The binder covers a mostly nonpolar patch on its target, a ferrous iron transporter FeoA-like domain-containing protein from Spirochaetota. Two strands and neighboring loops form the patch, and a helix borders it with both greasy and polar side chains.

The target's sequence: MELTAIDKGKKAVVLRIEGGKKYREKLMNLGIIPGVPVRVIRRASRNPMLLTVMDRQVILGHDIAEKIIVNQLPRCEVFA

The starting nanobody, numbered sequentially along its chain: EVQLVESGGGLVQAGGSLRLSCVASGIISSLDRMAWYRQPPGNERDWVATILGDRTFYADSVKGRFTVSRDNAKNTLYLQMNSLEPEDTATYYCWDIGRQIWGQGTLVTVSS

Predicted starting complex, target first:
């Protein structure tokens, strides 16, 4: 699913980045790398998306956020 | 179907070293897009490292101490862990990013 579909406060893990090599390199320099978890602080709307990556805040425009394919990371089963 | 099996965990003294292995079995073409995660006792899984082809990326907490490598002939991913600290105590998982398959984990305990 696209990163833009992840609800506020939820975590997701980056699977891939679409939109070409230039987008991939730009996003990877921000820490948005396949296998890395992200947390949505504010969903994209009239304002850009705000997320946490590696304890840093990252601001993404809607068009860029749509190119980030994620899976919602299930909460780990702790104790069973 | 693809299965991942981690091994090499155990009890080690602080300052010591361990090498974890993640062996892929089943029909697999490569280990191009893999990650290591760890789950400390009572906590959520945390990202440790990612390997994408020839590029490697590490969490700040392990940078300089841990190294990911791959042996495609053996379908094996490695995590070399040096200068281990008690805070590295966790169950370590390999994860196939493209296939979204987790291994079962191997426990690493670092004593002071």

At the start, the binder's CDR2 lies against the target's Pro34, Ile33 and helix, CDR3 covers the strands around Leu15 and Gly35, and CDR1 and the framework add further contacts. Every structure and outcome here is computed, not measured, with effects reflecting how a model rates the predicted interface.

## Trial 1: Three changes in CDR2

The binder's Thr50 hydrogen-bonds to the backbone of the target's Pro34, Leu52 rests against that proline, and Ala59 has no lasting contact. What does T50V+L52V+A59H do?

It brings a large predicted loss, and the starting design remains the current lead. The model cannot place this variant reliably, so there are no contacts to read and no single change to blame.

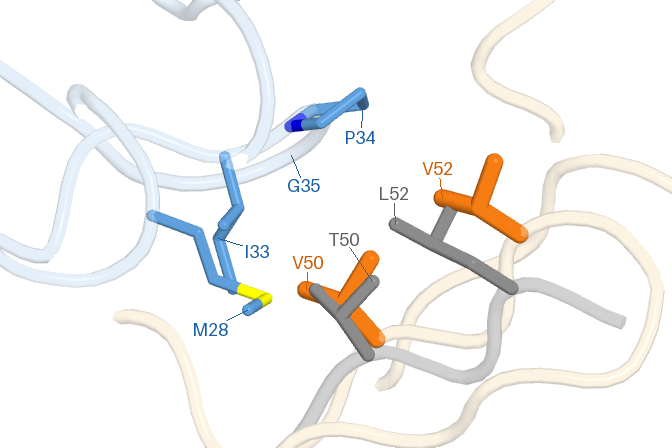
T50V and L52V near the target's Met28, Ile33, Pro34 and Gly35, with old side chains gray, new ones orange and target residues blue. Dashes in these pictures mark polar contacts in a single prediction; the discussion ignores those that don't recur across predictions.

## Trial 2: CDR1 together with CDR2

The binder's Arg33, like Thr50, hydrogen-bonds to the target's backbone, in its case at Leu15. How does R33T+T50V+A59H fare?

The calculation favors it, and it becomes the current lead. Val50 sits against the target's Gly35, neither Thr33 nor His59 makes a persistent contact, and the binder's Ile97 loses touch with Pro34. Evidently both hydrogen bonds can be spared, though this trial cannot divide the credit.

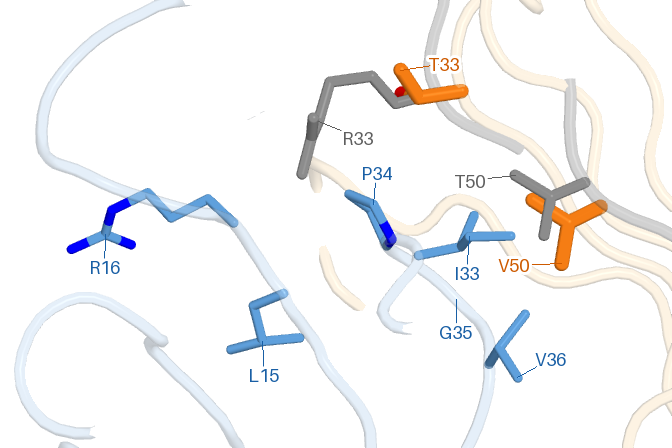
T50V and R33T beside the target's Leu15 and the stretch from Ile33 to Val36.

## Trial 3: Valine at 52

The binder's Leu52 leans on the target's Pro34. What happens when L52V shortens it by a carbon?

The result is a predicted gain, and the current lead now carries R33T+T50V+L52V+A59H. Val52 touches the target's Met28 as well as Pro34. The binder's Arg55 gains a hydrogen bond to Asn29 and its Trp102 meets Phe79, while its Glu44 loses a salt bridge to Lys11 and its Gln100 eases off Leu15. A compact side chain may let CDR2 settle closer to the helix.

This design differs from that of trial 1 only by R33T, so threonine at 33 is strongly favored over arginine in this setting.

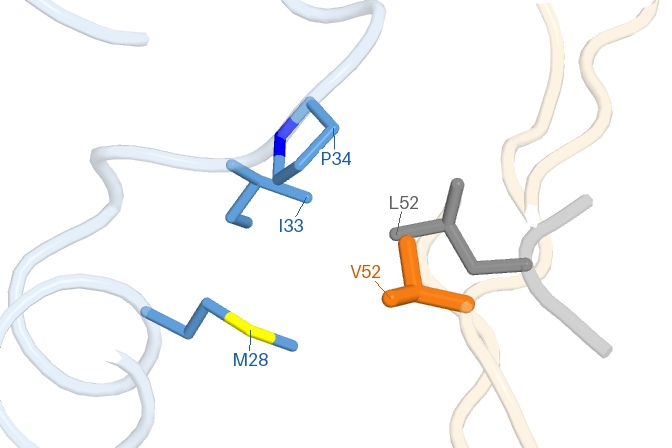
L52V with the target's Met28, Ile33 and Pro34.

## Trial 4: Aspartate at 57

The binder's Phe57 lies against the target's Met28 and Ile33. Can the charge introduced by F57D serve there?

The calculation strongly disfavors it, and no dependable complex emerges. Aspartate probably provides too little nonpolar surface, and its charge would be costly to bury against these two residues.

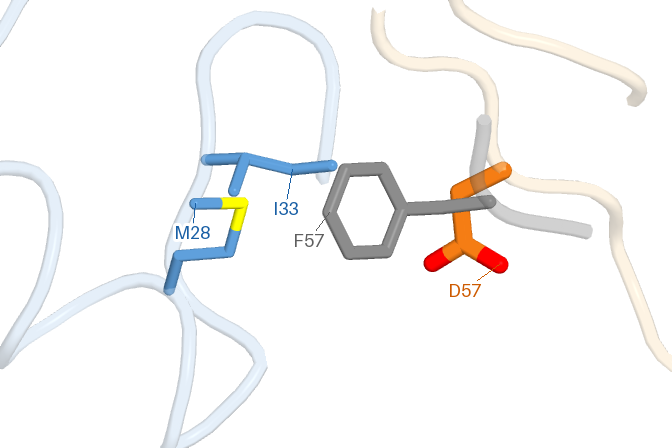
F57D facing the target's Met28 and Ile33.

## Trial 5: Alanine at 50

The binder's Val50 covers the target's Gly35. What follows when V50A removes two carbons?

A large predicted loss follows, with the binder's position left uncertain. Glycine has no side chain to offer, so the binder presumably must fill the space, and alanine falls short.

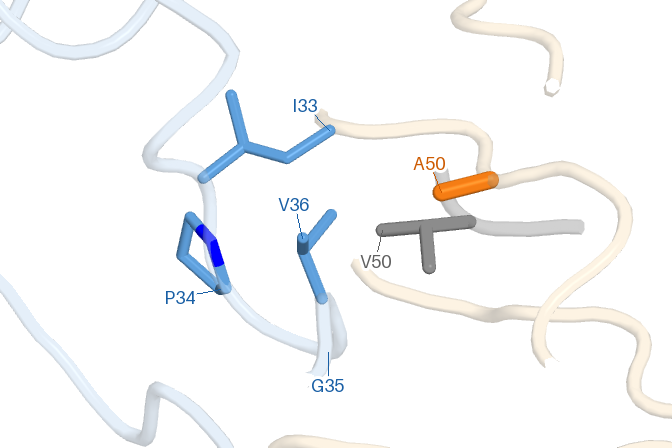
V50A beside the target's Ile33, Pro34, Gly35 and Val36.

## Trial 6: Phenylalanine at 50

How does V50F, which puts a ring where the binder's Val50 meets the target's Gly35, compare with the current lead?

It is heavily disfavored by the calculation and yields no trustworthy arrangement. The ring is probably too big for a spot so near the target's backbone. Together with alanine, it suggests a narrow size limit on either side of valine.

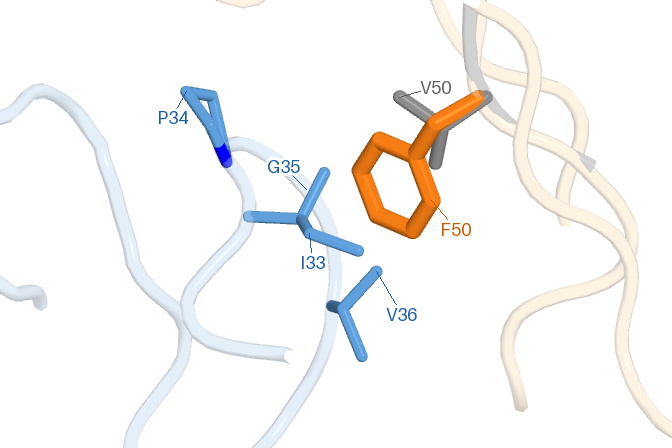
V50F laid onto the current lead's pose, near the target's Ile33 to Val36.

## Trial 7: Tryptophan at 57

F57W enlarges the binder's ring that touches the target's Met28 and Ile33. Does the extra area matter?

The prediction is essentially unchanged, and the current lead keeps Phe57. Tryptophan touches the same two residues, so there seems to be room for a larger aromatic but no reward for it.

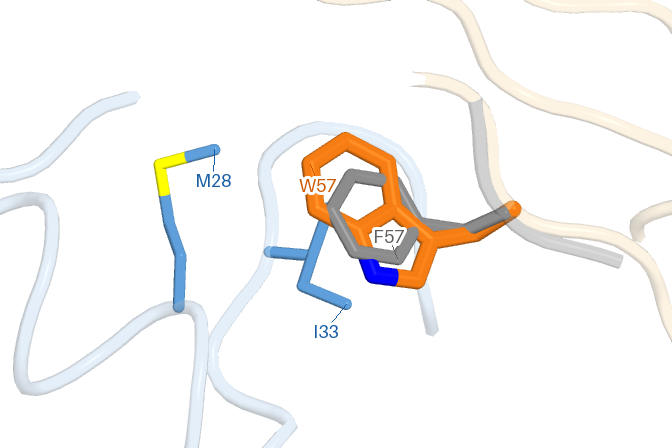
F57W against the target's Met28 and Ile33.

## Trial 8: Serine at 52

The binder's Val52 contacts the target's Met28 and Pro34. What comes of making it smaller and polar with V52S?

The predicted loss is large, and the model finds no convincing placement. Serine likely offers too little hydrocarbon to span the methionine and the proline ring.

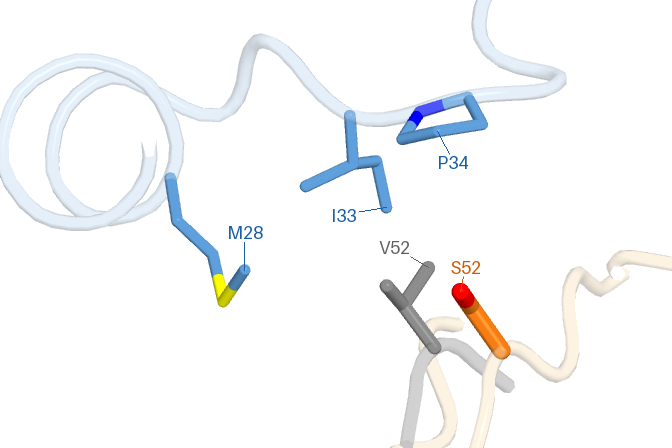
V52S near the target's Met28, Ile33 and Pro34.

## Trial 9: Phenylalanine at 55

The binder's Arg55 forms a salt bridge with the target's Glu25 and a hydrogen bond with Asn29. How is R55F received?

The calculation disfavors it by a wide margin. Phe55 rests on the target's Met28, both polar links vanish, and the binder shifts. A nonpolar contact apparently cannot replace the pairing with this side of the helix.

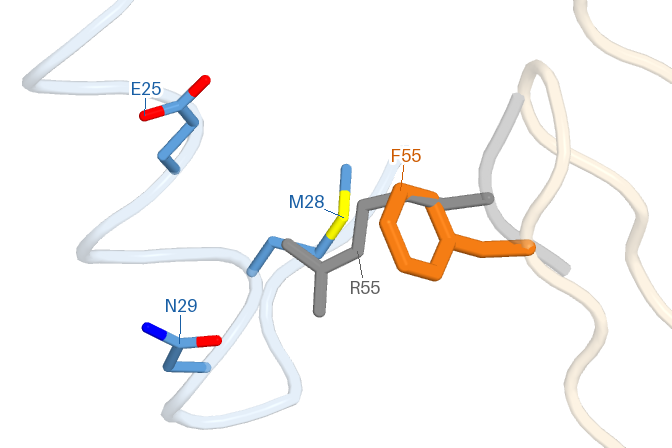
R55F by the target's Glu25, Met28 and Asn29.

## Trial 10: CDR2 together with CDR3

Besides Arg55 on the target's helix, the binder has Trp95 on the target's Val13 and Leu15, and Gln100 grazing Leu15. What is the effect of R55N+W95L+Q100L?

It is a large predicted loss, without a reliable model of the complex. Losing either the positive charge or the broad tryptophan ring could be responsible, and the part played by Q100L is unknown.

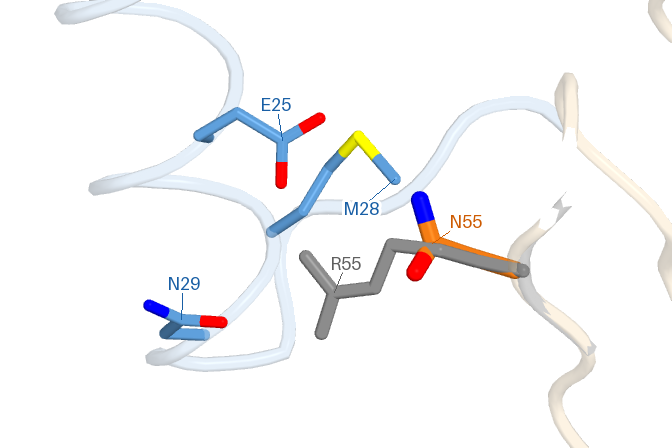
R55N laid onto the current lead's pose, with the target's Glu25, Met28 and Asn29.

## Trial 11: Valine at 97

The binder's Ile97 touches the target's Leu15, Pro34 and Gly35. What does trimming one carbon with I97V do?

The calculation sees little difference, so Ile97 stays. Valine keeps the same partners, and the binder's Gln100 moves against Leu15. Both side chains branch at the beta carbon, and that shared shape may be enough.

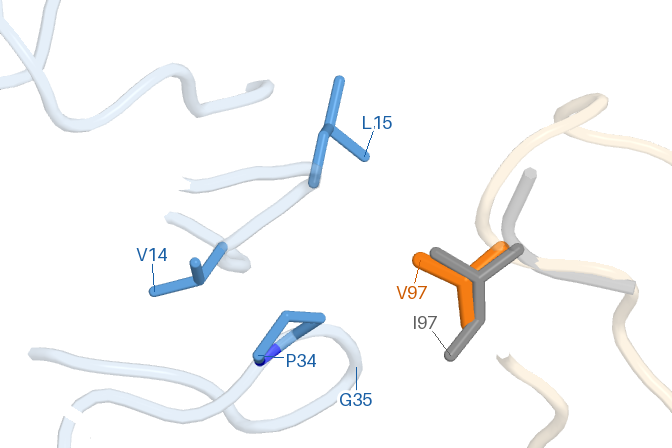
I97V among the target's Val14, Leu15, Pro34 and Gly35.

## Trial 12: A change in each CDR

The binder's Thr33 now brushes the target's Pro34, which Val52 and Ile97 also contact. How does T33P+V52I+I97L turn out?

This combination is strongly disfavored, and its placement is unresolved. Proline restricts the backbone, isoleucine adds bulk and leucine moves a branch point; any of them might upset the fit around the target's proline.

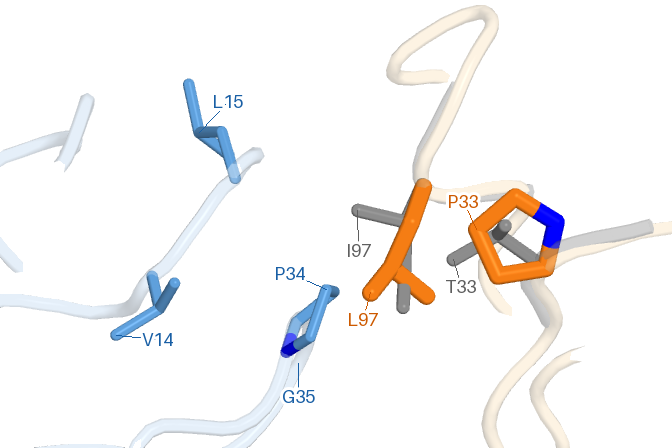
I97L and T33P laid onto the current lead's pose, near the target's Val14, Leu15, Pro34 and Gly35.

## Trial 13: Serine at 33

T33S takes a methyl group from the binder's Thr33, which only skims the target's Pro34. What would you expect?

The calculation returns a large loss. Ser33 has no stable contact, the binder's Val52 leaves the target's Met28 and Pro34, and its Arg55 lets go of Asn29. Threonine may support CDR2 indirectly, in a way that neither smaller serine nor long arginine matches.

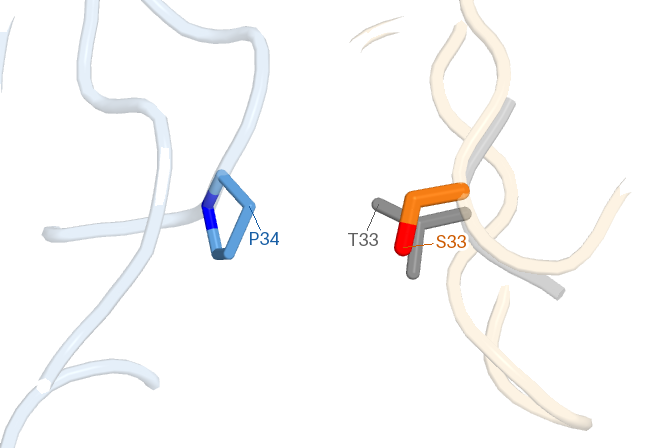
T33S next to the target's Pro34.

## Trial 14: Valine at 57

F57V keeps the binder's position 57 nonpolar but removes the ring that meets the target's Met28 and Ile33. How does it do?

It suffers a large predicted loss. Val57 touches the target's Met54 instead of either former partner. Since tryptophan is tolerated while valine and aspartate are not, the position seems to need the reach and breadth of a ring.

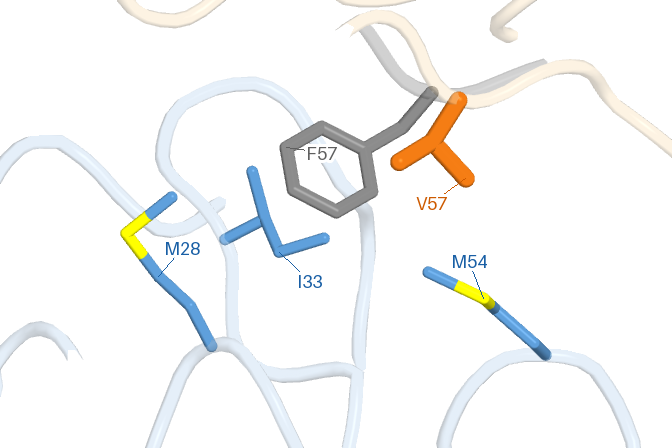
F57V with the target's Met28, Ile33 and Met54.

## Trial 15: Positions 50, 52 and 59

The binder's Val50 covers the target's Gly35, Val52 spans Met28 and Pro34, and His59 has no regular partner. Where does V50T+V52I+H59A land?

It lands far behind the current lead in the calculation. Thr50 regains its hydrogen bond to the target's Pro34 backbone and touches Ile33. The binder's Tyr37 and Trp95 close on Gly35, and its Glu44 pairs with Lys11 again. However, Ile52 reaches only Pro34, and Arg55 loses Asn29. The weaker hold on the helix may outweigh the additions, though no one change is isolated.

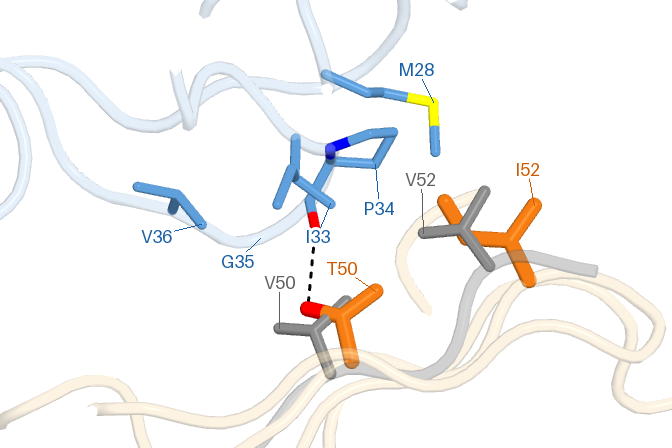
V50T and V52I near the target's Met28 and Ile33 to Val36.

## Trial 16: Methionine at 52

V52M puts a long, flexible side chain where the binder's Val52 meets the target's Met28 and Pro34. Does that suit the site?

A predicted loss results. Met52 keeps both partners, but the binder's Arg55 loses the target's Asn29 and its Trp102 loses Phe79. These contacts appeared when valine replaced leucine, which suggests that longer side chains alter how the binder sits.

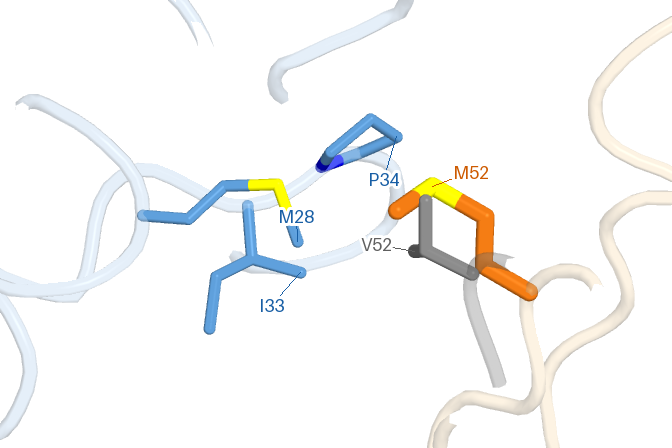
V52M against the target's Met28, Ile33 and Pro34.

## Trial 17: Three nonpolar swaps

The binder's Val52, Phe57 and Ile97 together cover the target's Leu15, Met28 and Ile33 to Gly35. What does the calculation make of V52A+F57L+I97L?

It strongly disfavors the set and settles on no credible complex. All three positions remain nonpolar, so size and shape probably matter, but the individual effects cannot be separated.

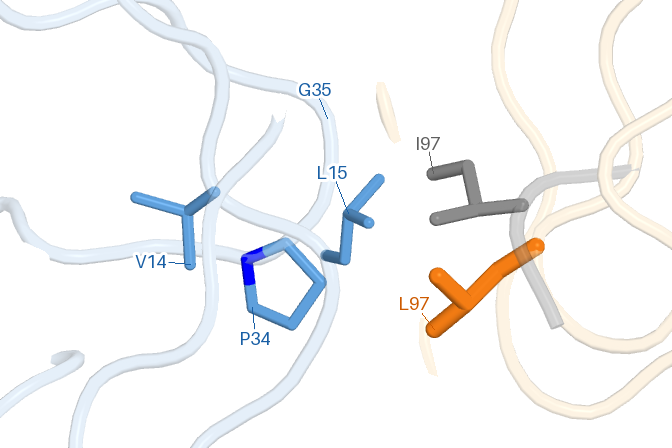
I97L laid onto the current lead's pose, with the target's Val14, Leu15, Pro34 and Gly35.

## Trial 18: Threonine at 50

V50T swaps a methyl for a hydroxyl where the binder's Val50 meets the target's Gly35. What does it do alone?

It gives a predicted loss, milder than that of trial 15, so V52I, H59A or both add to the cost there. Thr50 hydrogen-bonds to the target's Pro34 backbone and touches Ile33, while the binder's Trp47 and Trp95 reach Gly35. These added contacts do not explain the loss; perhaps the bond fails to repay the cost of taking a hydroxyl out of water.

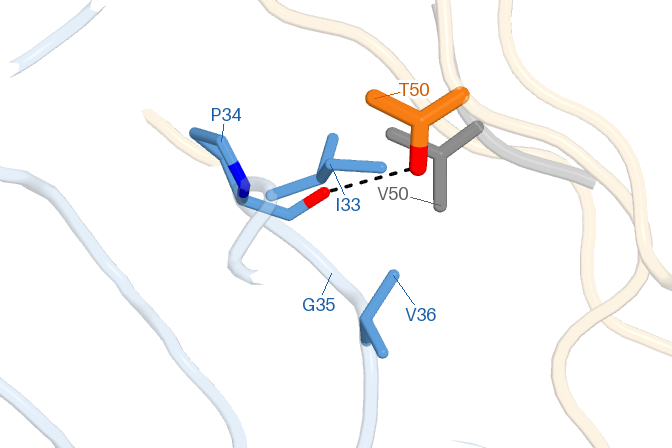
V50T beside the target's Ile33, Pro34, Gly35 and Val36.

## Trial 19: Leucine at 55

The binder's Arg55 pairs with the target's Glu25 and Asn29. How does the aliphatic replacement R55L fare?

It is disfavored, though less severely than phenylalanine. Leu55 merely grazes the target's Met28. Both replacements forfeit the polar links, and the smaller one may simply be easier to accommodate.

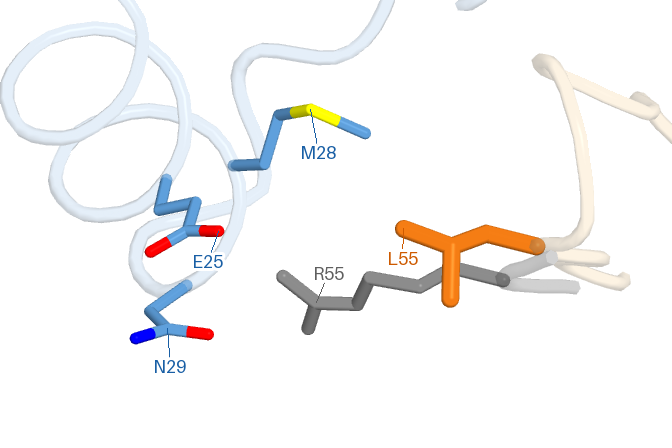
R55L near the target's Glu25, Met28 and Asn29.

## What the target wants

The best design overall comes from trial 3 and carries R33T+T50V+L52V+A59H: EVQLVESGGGLVQAGGSLRLSCVASGIISSLDTMAWYRQPPGNERDWVAVIVGDRTFYHDSVKGRFTVSRDNAKNTLYLQMNSLEPEDTATYYCWDIGRQIWGQGTLVTVSS

It represents a large predicted gain over the start, and its modelled interface is moderately confident.

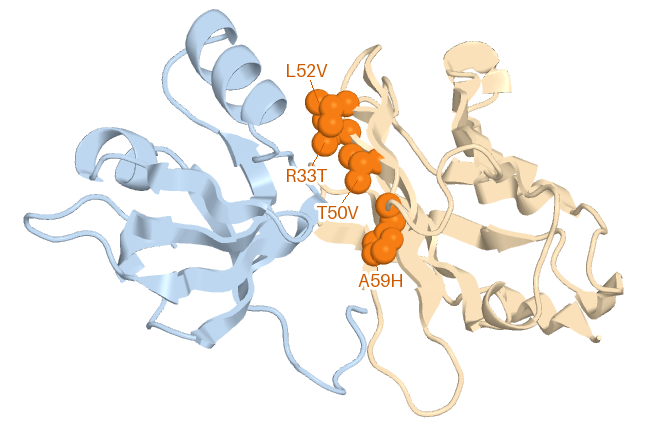
The whole final complex, with the target pale blue, the binder pale orange and side chains that differ from the start as orange spheres.

The predictions favor a closely fitted nonpolar cover over the target's Met28 and Ile33 to Gly35. That means valine at binder positions 50 and 52, phenylalanine or tryptophan at 57, and isoleucine or valine at 97. At the helix they favor the binder's Arg55, paired with the target's Glu25 and Asn29. Threonine is preferred at binder position 33 despite its scant contact, while His59 is never tested alone.

The rest of the modelled interface also lacks individual tests. The binder's Trp95 covers the target's Val13 and Leu15, its Trp47 covers Val36, Pro37 and Met54, its Tyr37 hydrogen-bonds to the Gly35 backbone, and its Arg45 and Trp102 meet Phe79.

In the binder, the predictions argue against shrinking, enlarging or adding a hydroxyl to either CDR2 valine, removing the ring at 57, making 55 nonpolar, and placing serine or arginine at 33. A close fit appears to count for more here than an extra hydrogen bond to the target's backbone.